The target is the MBD domain of putative methyl-CpG-binding domain protein 12 from Arabidopsis thaliana.

Target sequence: TCDTWPSIPPIPTGWSRSVHIRSESTKFADVYYFPPSGERLRSSAEVQSFLDNHPEYVREGVNRSQFSFQIPKP

Starting minibinder sequence: MPRGAPFSVILKDEDGNEVVDENIKILNQMNMEQITTMVMLFAKHGKDVIVIIKDGKADIVVKSKDAKKLLKEAVKDFLQ

Predicted structure:
């Protein structure tokens, strides 16, 4: 149904979110975020570490609450 | 995948090359519920599916060695 995908926060402008859905894993999917600069961020902790090292995004209003690593339900 | 977002379906073979086929347009006409059903079915049957959201658009990438077969099966479900 159309409710299989969890609601996620709006993605920061210029960033992208990818969901890699896996067929044979205990974890159904992996979620990644990519800033405009291209780094692959694989967890909320990685997002925070990245933002700590990139104050330019923080000044634009990017914060950890804009990122969700919830996966779709099978 | 947010509700109502514009999306496109991109089929790739196992080498990562985009499959070009007239039937792709049919997949791109599916609504979100139909696309979600397709994605979950493909993932259940061992196909790599990647959903990419950027700038308010969602690209749904399906990578499979049998990409044309998957395309035919998806179109069949839509037309019935």

All structures and binding effects described here are computed predictions rather than measurements.

## Trial 1: D55S

The binder's D55 sits in a loop and only grazes target G14. With D55S, predicted binding comes out about equal to that of the starting design, which remains the parent, the best design so far and the base for new mutations. Serine finds no steady contact, suggesting that the acidic side chain contributes little here.

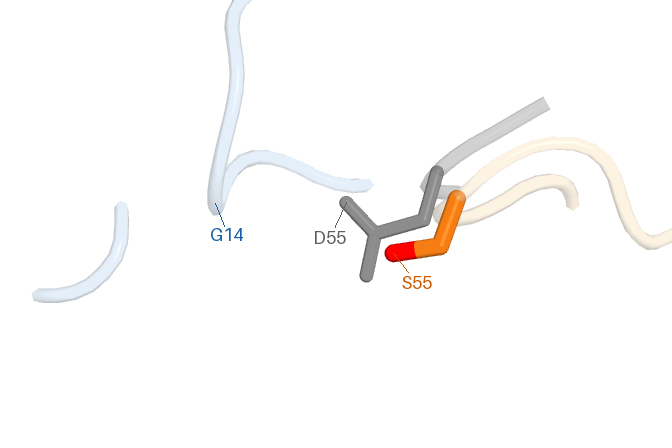
D55S near target G14, with the old side chain in gray, the new one in orange and target residues in blue. Each close-up shows one of several predicted models, with close polar atoms joined by dashes; the text counts only contacts that most of the models share.

## Trial 2: V39L, V49Y, I53M, K54Q

V39, on the binder's second helix, touches target W5. On its second strand, V49, I53 and K54 rest against target I21, I11 and S16, respectively. Together, the mutations compromise predicted affinity, so the parent stays.

The mutated strand positions keep their backbone hydrogen bonds, but L39 loses target W5 and M53 loses I11. Poorer hydrophobic packing may be the cause, though no single mutation can be blamed.

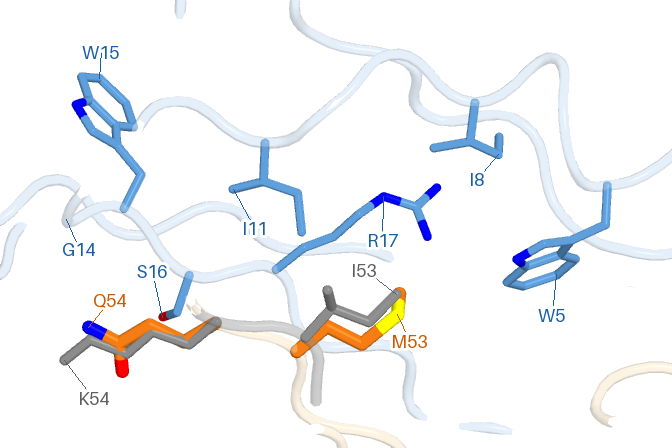
I53M and K54Q, with target residues including I11, S16 and R17.

## Trial 3: I53F

Binder I53 touches target I11 and shares a backbone hydrogen bond with R17. The I53F form is predicted to grip the target more tightly and becomes the parent.

In a shifted pose, F53 keeps both interactions and also lies against target W5 and R17. The aromatic ring probably fills this space better than isoleucine, and the long hydrocarbon stem of an arginine can make a good packing surface.

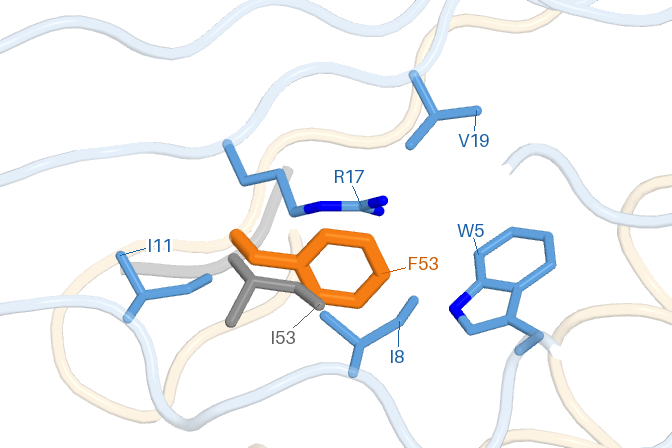
I53F among target W5, I8, I11, R17 and V19.

## Trial 4: T37V

T37, on the binder's second helix, has no steady contact with the target. With T37V, computed binding is about the same, and the parent is kept. Valine swaps a hydroxyl for a methyl but also finds no partner, which likely explains the indifference.

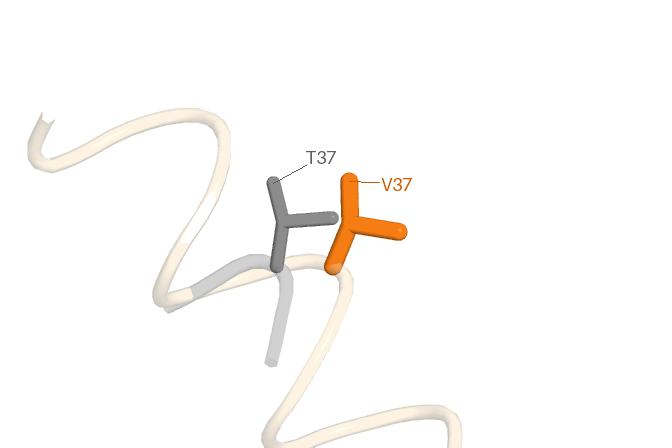
T37V, with no target residue close enough to draw.

## Trial 5: V39Y

In this parent, binder V39 leans on target I21. The V39Y mutation severely compromises predicted affinity and is dropped.

Tyrosine reaches both W5 and I21 on the target, but the binder shifts and its loops lose hydrogen bonds to target S23 and G14. The bulky ring seems to gain local contact at the expense of the overall fit.

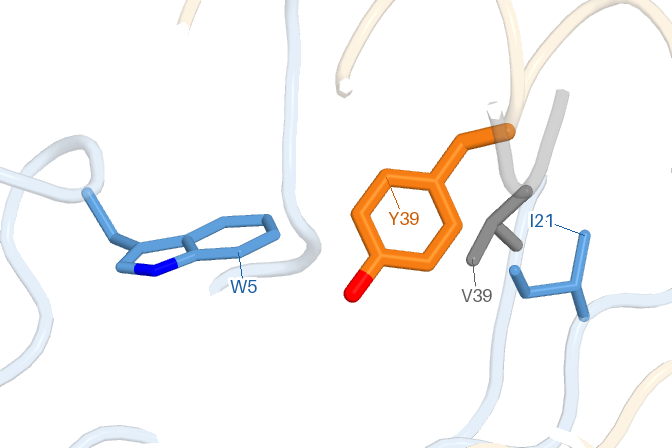
V39Y beside target W5 and I21.

## Trial 6: V39M, D48W, V51R, F53W

Binder V39 touches target I21, and loop residue D48 meets target R22 and S23. The backbones of binder V51 and F53 pair with target V19 and R17. This form is predicted to grip far less tightly, so the parent stands.

No reliable pose emerges, leaving no contacts to interpret. Adding this much bulk, plus a charge in the pairing strand, plausibly disrupts the fit.

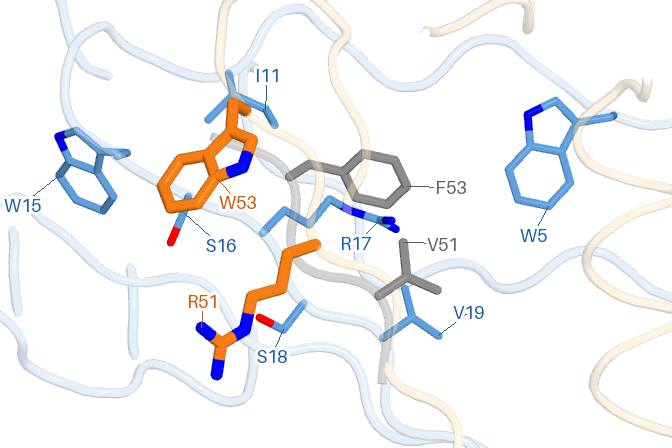
F53W and V51R, with target residues including W5, I11, R17 and V19.

## Trial 7: D66T

D66 lies in a binder loop and has no lasting contact with the target. With D66T, predicted binding is roughly level with the parent's, and the mutation is not kept. Threonine also stays out of the interface, so the lost charge probably matters little.

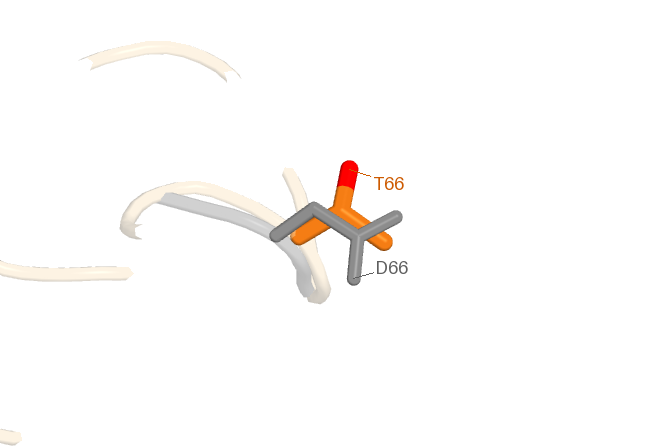
D66T, with no target residue within drawing distance.

## Trial 8: A43Y

A43, on the binder's second helix, brushes target I21 and S23. The A43Y mutation probably lowers predicted affinity and is left behind.

The ring settles against target I21, S23 and F28, but the pose moves and binder G46 and D48 lose their hydrogen bonds to S23. A large side chain here may displace the neighboring loop.

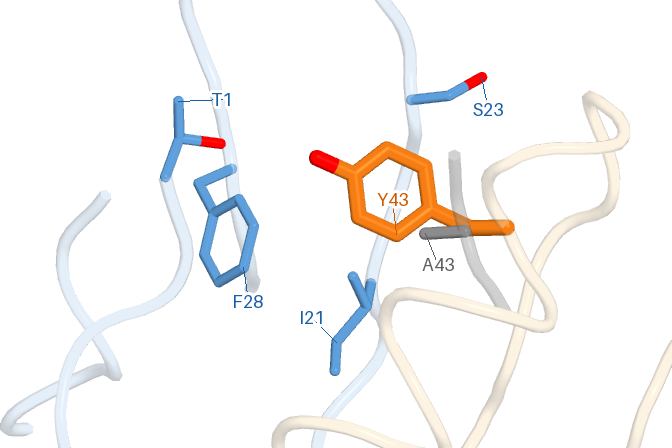
A43Y with target T1, I21, S23 and F28.

## Trial 9: D48Y, I52Y, F53V, D55L

The binder's loop aspartates D48 and D55 hydrogen-bond to the target backbone at S23 and G14. Between them, I52 skims target S16 through S18, and F53 sits against W5, I11 and R17. The modelled grip of this form is much looser, and it is discarded.

The pose is too uncertain for contacts to explain the result. Losing both aspartates along with the phenylalanine ring is a plausible cause.

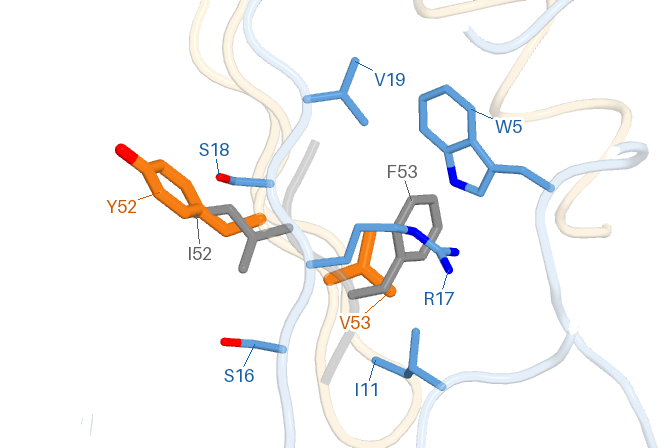
F53V and I52Y, with target W5, I11 and S16 through V19.

## Trial 10: R3P, T37V, K47A, V51I

Binder R3 and T37 have no steady target partners, loop residue K47 grazes target S23, and V51 pairs its backbone with target V19. With these mutations, predicted binding comes out stronger, and all four pass into the new parent.

I51 keeps the backbone pairing and reaches target W5. As the pose shifts, binder T36 gains a hydrogen bond to W5 and M40 meets target F28, while loop bonds to S23 and G14 disappear. Isoleucine's extra carbon may help, but its effect is not isolated.

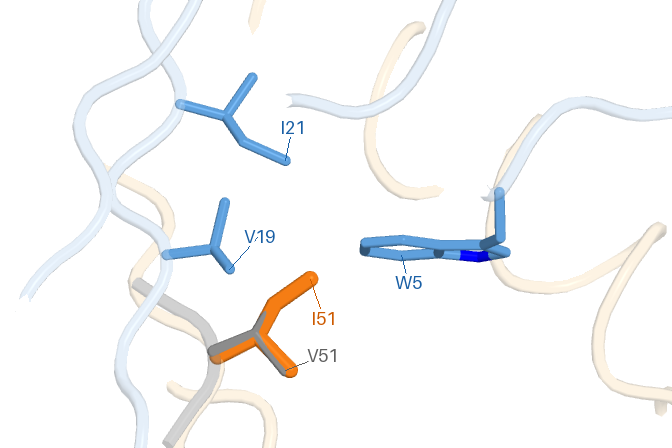
V51I near target W5, V19 and I21.

## Trial 11: Q34E

Q34, on the binder's second helix, makes no consistent target contact. The Q34E mutation leaves predicted affinity about where it was, and the parent is unchanged. Glutamate finds no partner either, so its charge presumably goes unused.

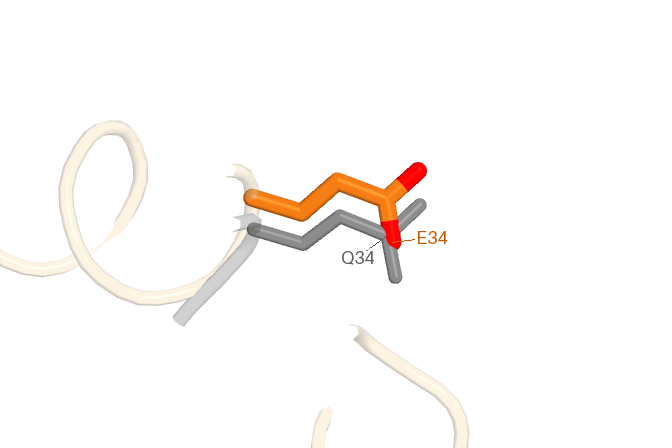
Q34E, with no target residue near enough to show.

## Trial 12: M32V, E33L, I50Y, K54H

On the binder's helix, M32 and E33 lightly touch target W5 and C2. On its strand, I50 and K54 lie against target H20 and S16. This form is expected to grip less tightly and is not adopted.

Y50 adds a hydrogen bond to H20, and H54 stays on S16. However, V32 and L33 make no steady contact, and binder T36 loses target T4 and W5. The helix may give up more than the strand gains.

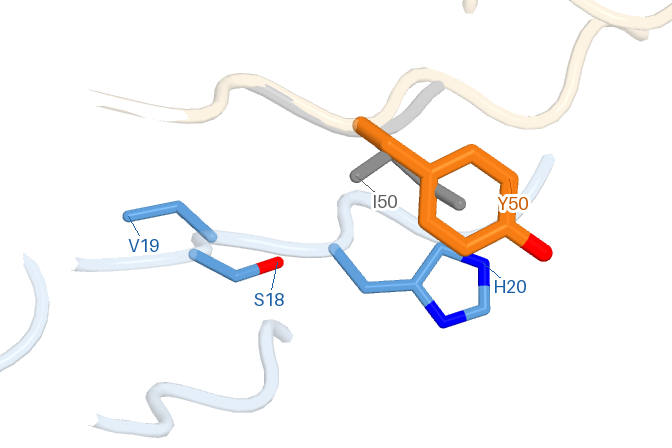
I50Y beside target S18, V19 and H20.

## Trial 13: M32E, T36I, I50D, I52E

Binder M32 grazes target W5, while T36 hydrogen-bonds to it. Binder I50 rests on target H20, and I52 skims S16 through S18. With these mutations, computed binding comes out weaker, so the parent remains.

In a shifted pose, E32 forms a salt bridge with target R17, D50 and E52 hydrogen-bond to H20 and S16, and I36 meets P72 instead of W5. Pulling charged groups out of water is costly, and the new polar contacts may not repay that cost.

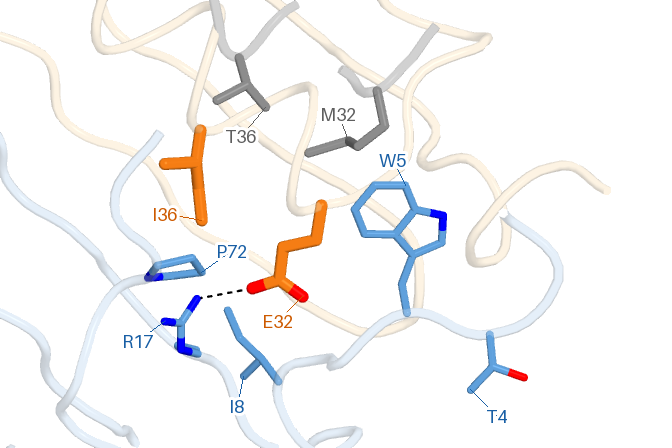
T36I and M32E, with target T4, W5, I8, R17 and P72.

## Trial 14: V39G

Binder V39 now makes only glancing contact with target I21. The V39G mutation greatly boosts predicted affinity and is carried forward.

Glycine also just grazes I21, but the binder settles differently. Its M32 now lies against target I8 and I11, E33 hydrogen-bonds to the I8 backbone, and T36 leaves target T4 and W5. Glycine usually costs helix stability, yet here removing the side chain probably lets the helix seat better.

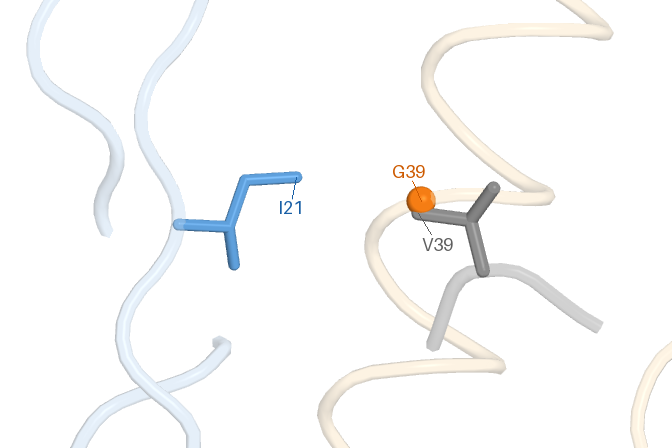
V39G next to target I21.

## Trial 15: P3H, V37Y, A47Y, F53W

Binder P3 has no steady partner, V37 touches target P72, A47 brushes I21 and S23, and F53 rests on I11 and R17. This form is predicted to hold the target less tightly and is set aside.

Y37 adds target W5 and W53 adds V19, while H3 and Y47 gain nothing. Binder D55 loses its hydrogen bond to target G14. The larger rings may strain the fit, but the contacts give no clear explanation.

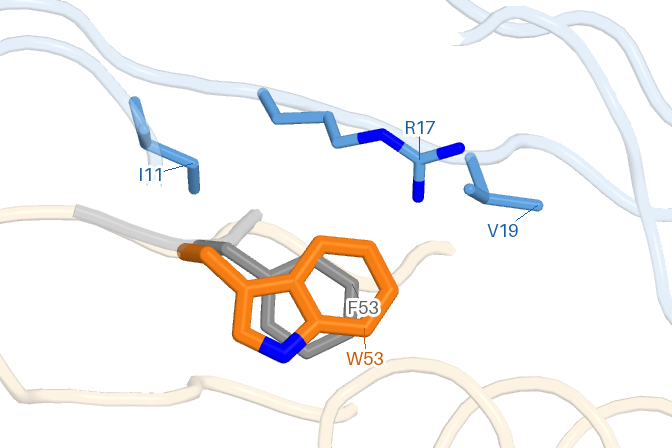
F53W with target I11, R17 and V19.

## Trial 16: P3S

P3 sits in the binder's N-terminal loop without a stable target contact. With P3S, predicted binding about matches the parent's, and proline is retained. Serine is similarly unengaged, suggesting that this position matters little.

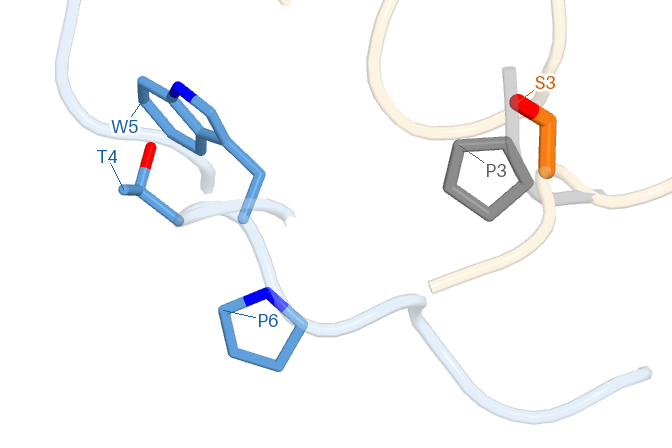
P3S with target T4, W5 and P6.

## Trial 17: G39W

Binder G39 lies just within reach of target I21. The G39W mutation sharply reduces predicted affinity, so glycine stays.

Tryptophan presses against target I21 and P72, but binder M32 loses target I8 and I11, and E33 loses its bond to I8. These are the contacts that arrived with glycine, which supports the idea that bulk here unseats the helix.

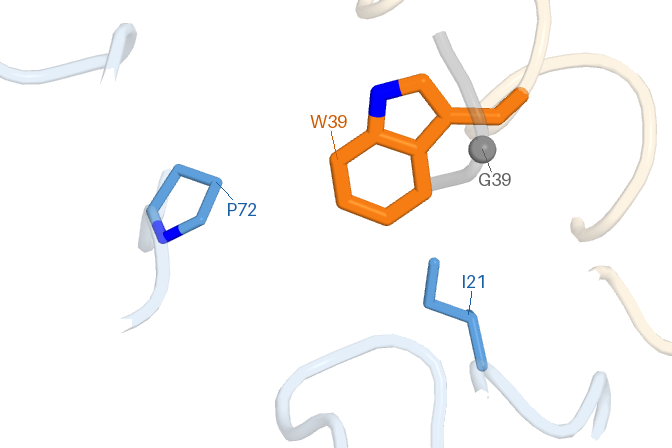
G39W with target I21 and P72.

## Trial 18: P3R, G39A, K44E, A47I

Binder P3 has no steady contact, while G39, K44 and A47 only brush the target around I21, S23 and T26. This form has a looser predicted grip, and the parent is kept.

The new residues engage just as little, but binder M40 loses target P72 and A43 loses T26. Even a methyl at position 39 may be unwelcome, although the other mutations could be responsible.

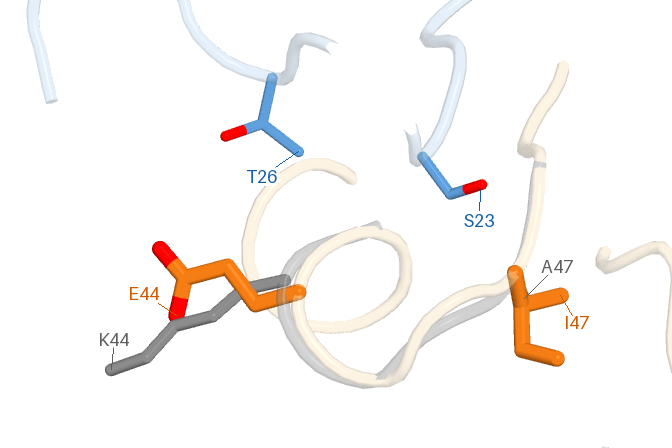
A47I and K44E near target S23 and T26.

## Trial 19: V37W, A43L, D48I, V49L

Binder V37 touches target P72, and A43 touches I21 and T26. Binder D48 hydrogen-bonds to target S23, and V49 pairs with the I21 backbone. With these mutations, predicted binding comes out far weaker, and none is kept.

L43 and L49 stay in touch with I21, but W37 has no steady partner and I48 trades the S23 bonds for contact with target R22. The pose shifts, and binder M32 and E33 lose target I8. Crowding on the helix and loss of the loop's polar anchor may both contribute.

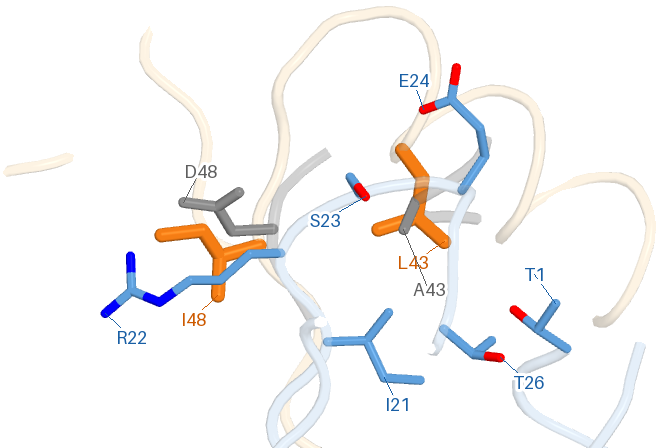
A43L and D48I, with target residues including I21, R22, S23, E24 and T26.

## What this target wants

The best design overall comes from trial 14. It carries R3P, T37V, V39G, K47A, V51I and I53F, has a confidently modelled interface, and is predicted to bind far better than the start.

Final sequence: MPPGAPFSVILKDEDGNEVVDENIKILNQMNMEQITVMGMLFAKHGADVIIIFKDGKADIVVKSKDAKKLLKEAVKDFLQ

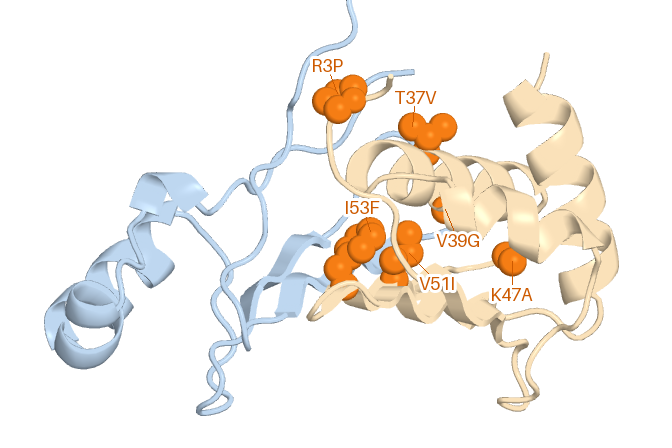
The whole final complex, with the target in pale blue, the binder in pale orange and side chains that differ from the start as orange spheres.

The predictions favor a binder strand that pairs with the target's, through backbone hydrogen bonds from positions 49, 51 and 53 to target I21, V19 and R17. Phenylalanine suits position 53, against target I11 and R17. It beats isoleucine directly, while methionine, valine and tryptophan appear only in losing combinations. Binder I50 and K54 add packing against target H20 and S16. In the flanking loops, D48 and D55 hydrogen-bond to target S23 and G14, and both combinations that put an aromatic residue at 48 fare much worse, as does the one with isoleucine.

On the helix, the favored design has hydrophobic M32 against target I8 and I11, a hydrogen-bond acceptor, E33, at target S7 and I8, and T36, V37 and M40 around target P72. Facing target I21, the predictions favor small residues: glycine at binder position 39 above all, and probably alanine at 43.

The main thing to avoid is bulk at those two positions, and loading the interface with acidic residues also looks unfavorable. Here, a side chain that gains contacts of its own can still lower predicted affinity, apparently by disturbing the fit elsewhere.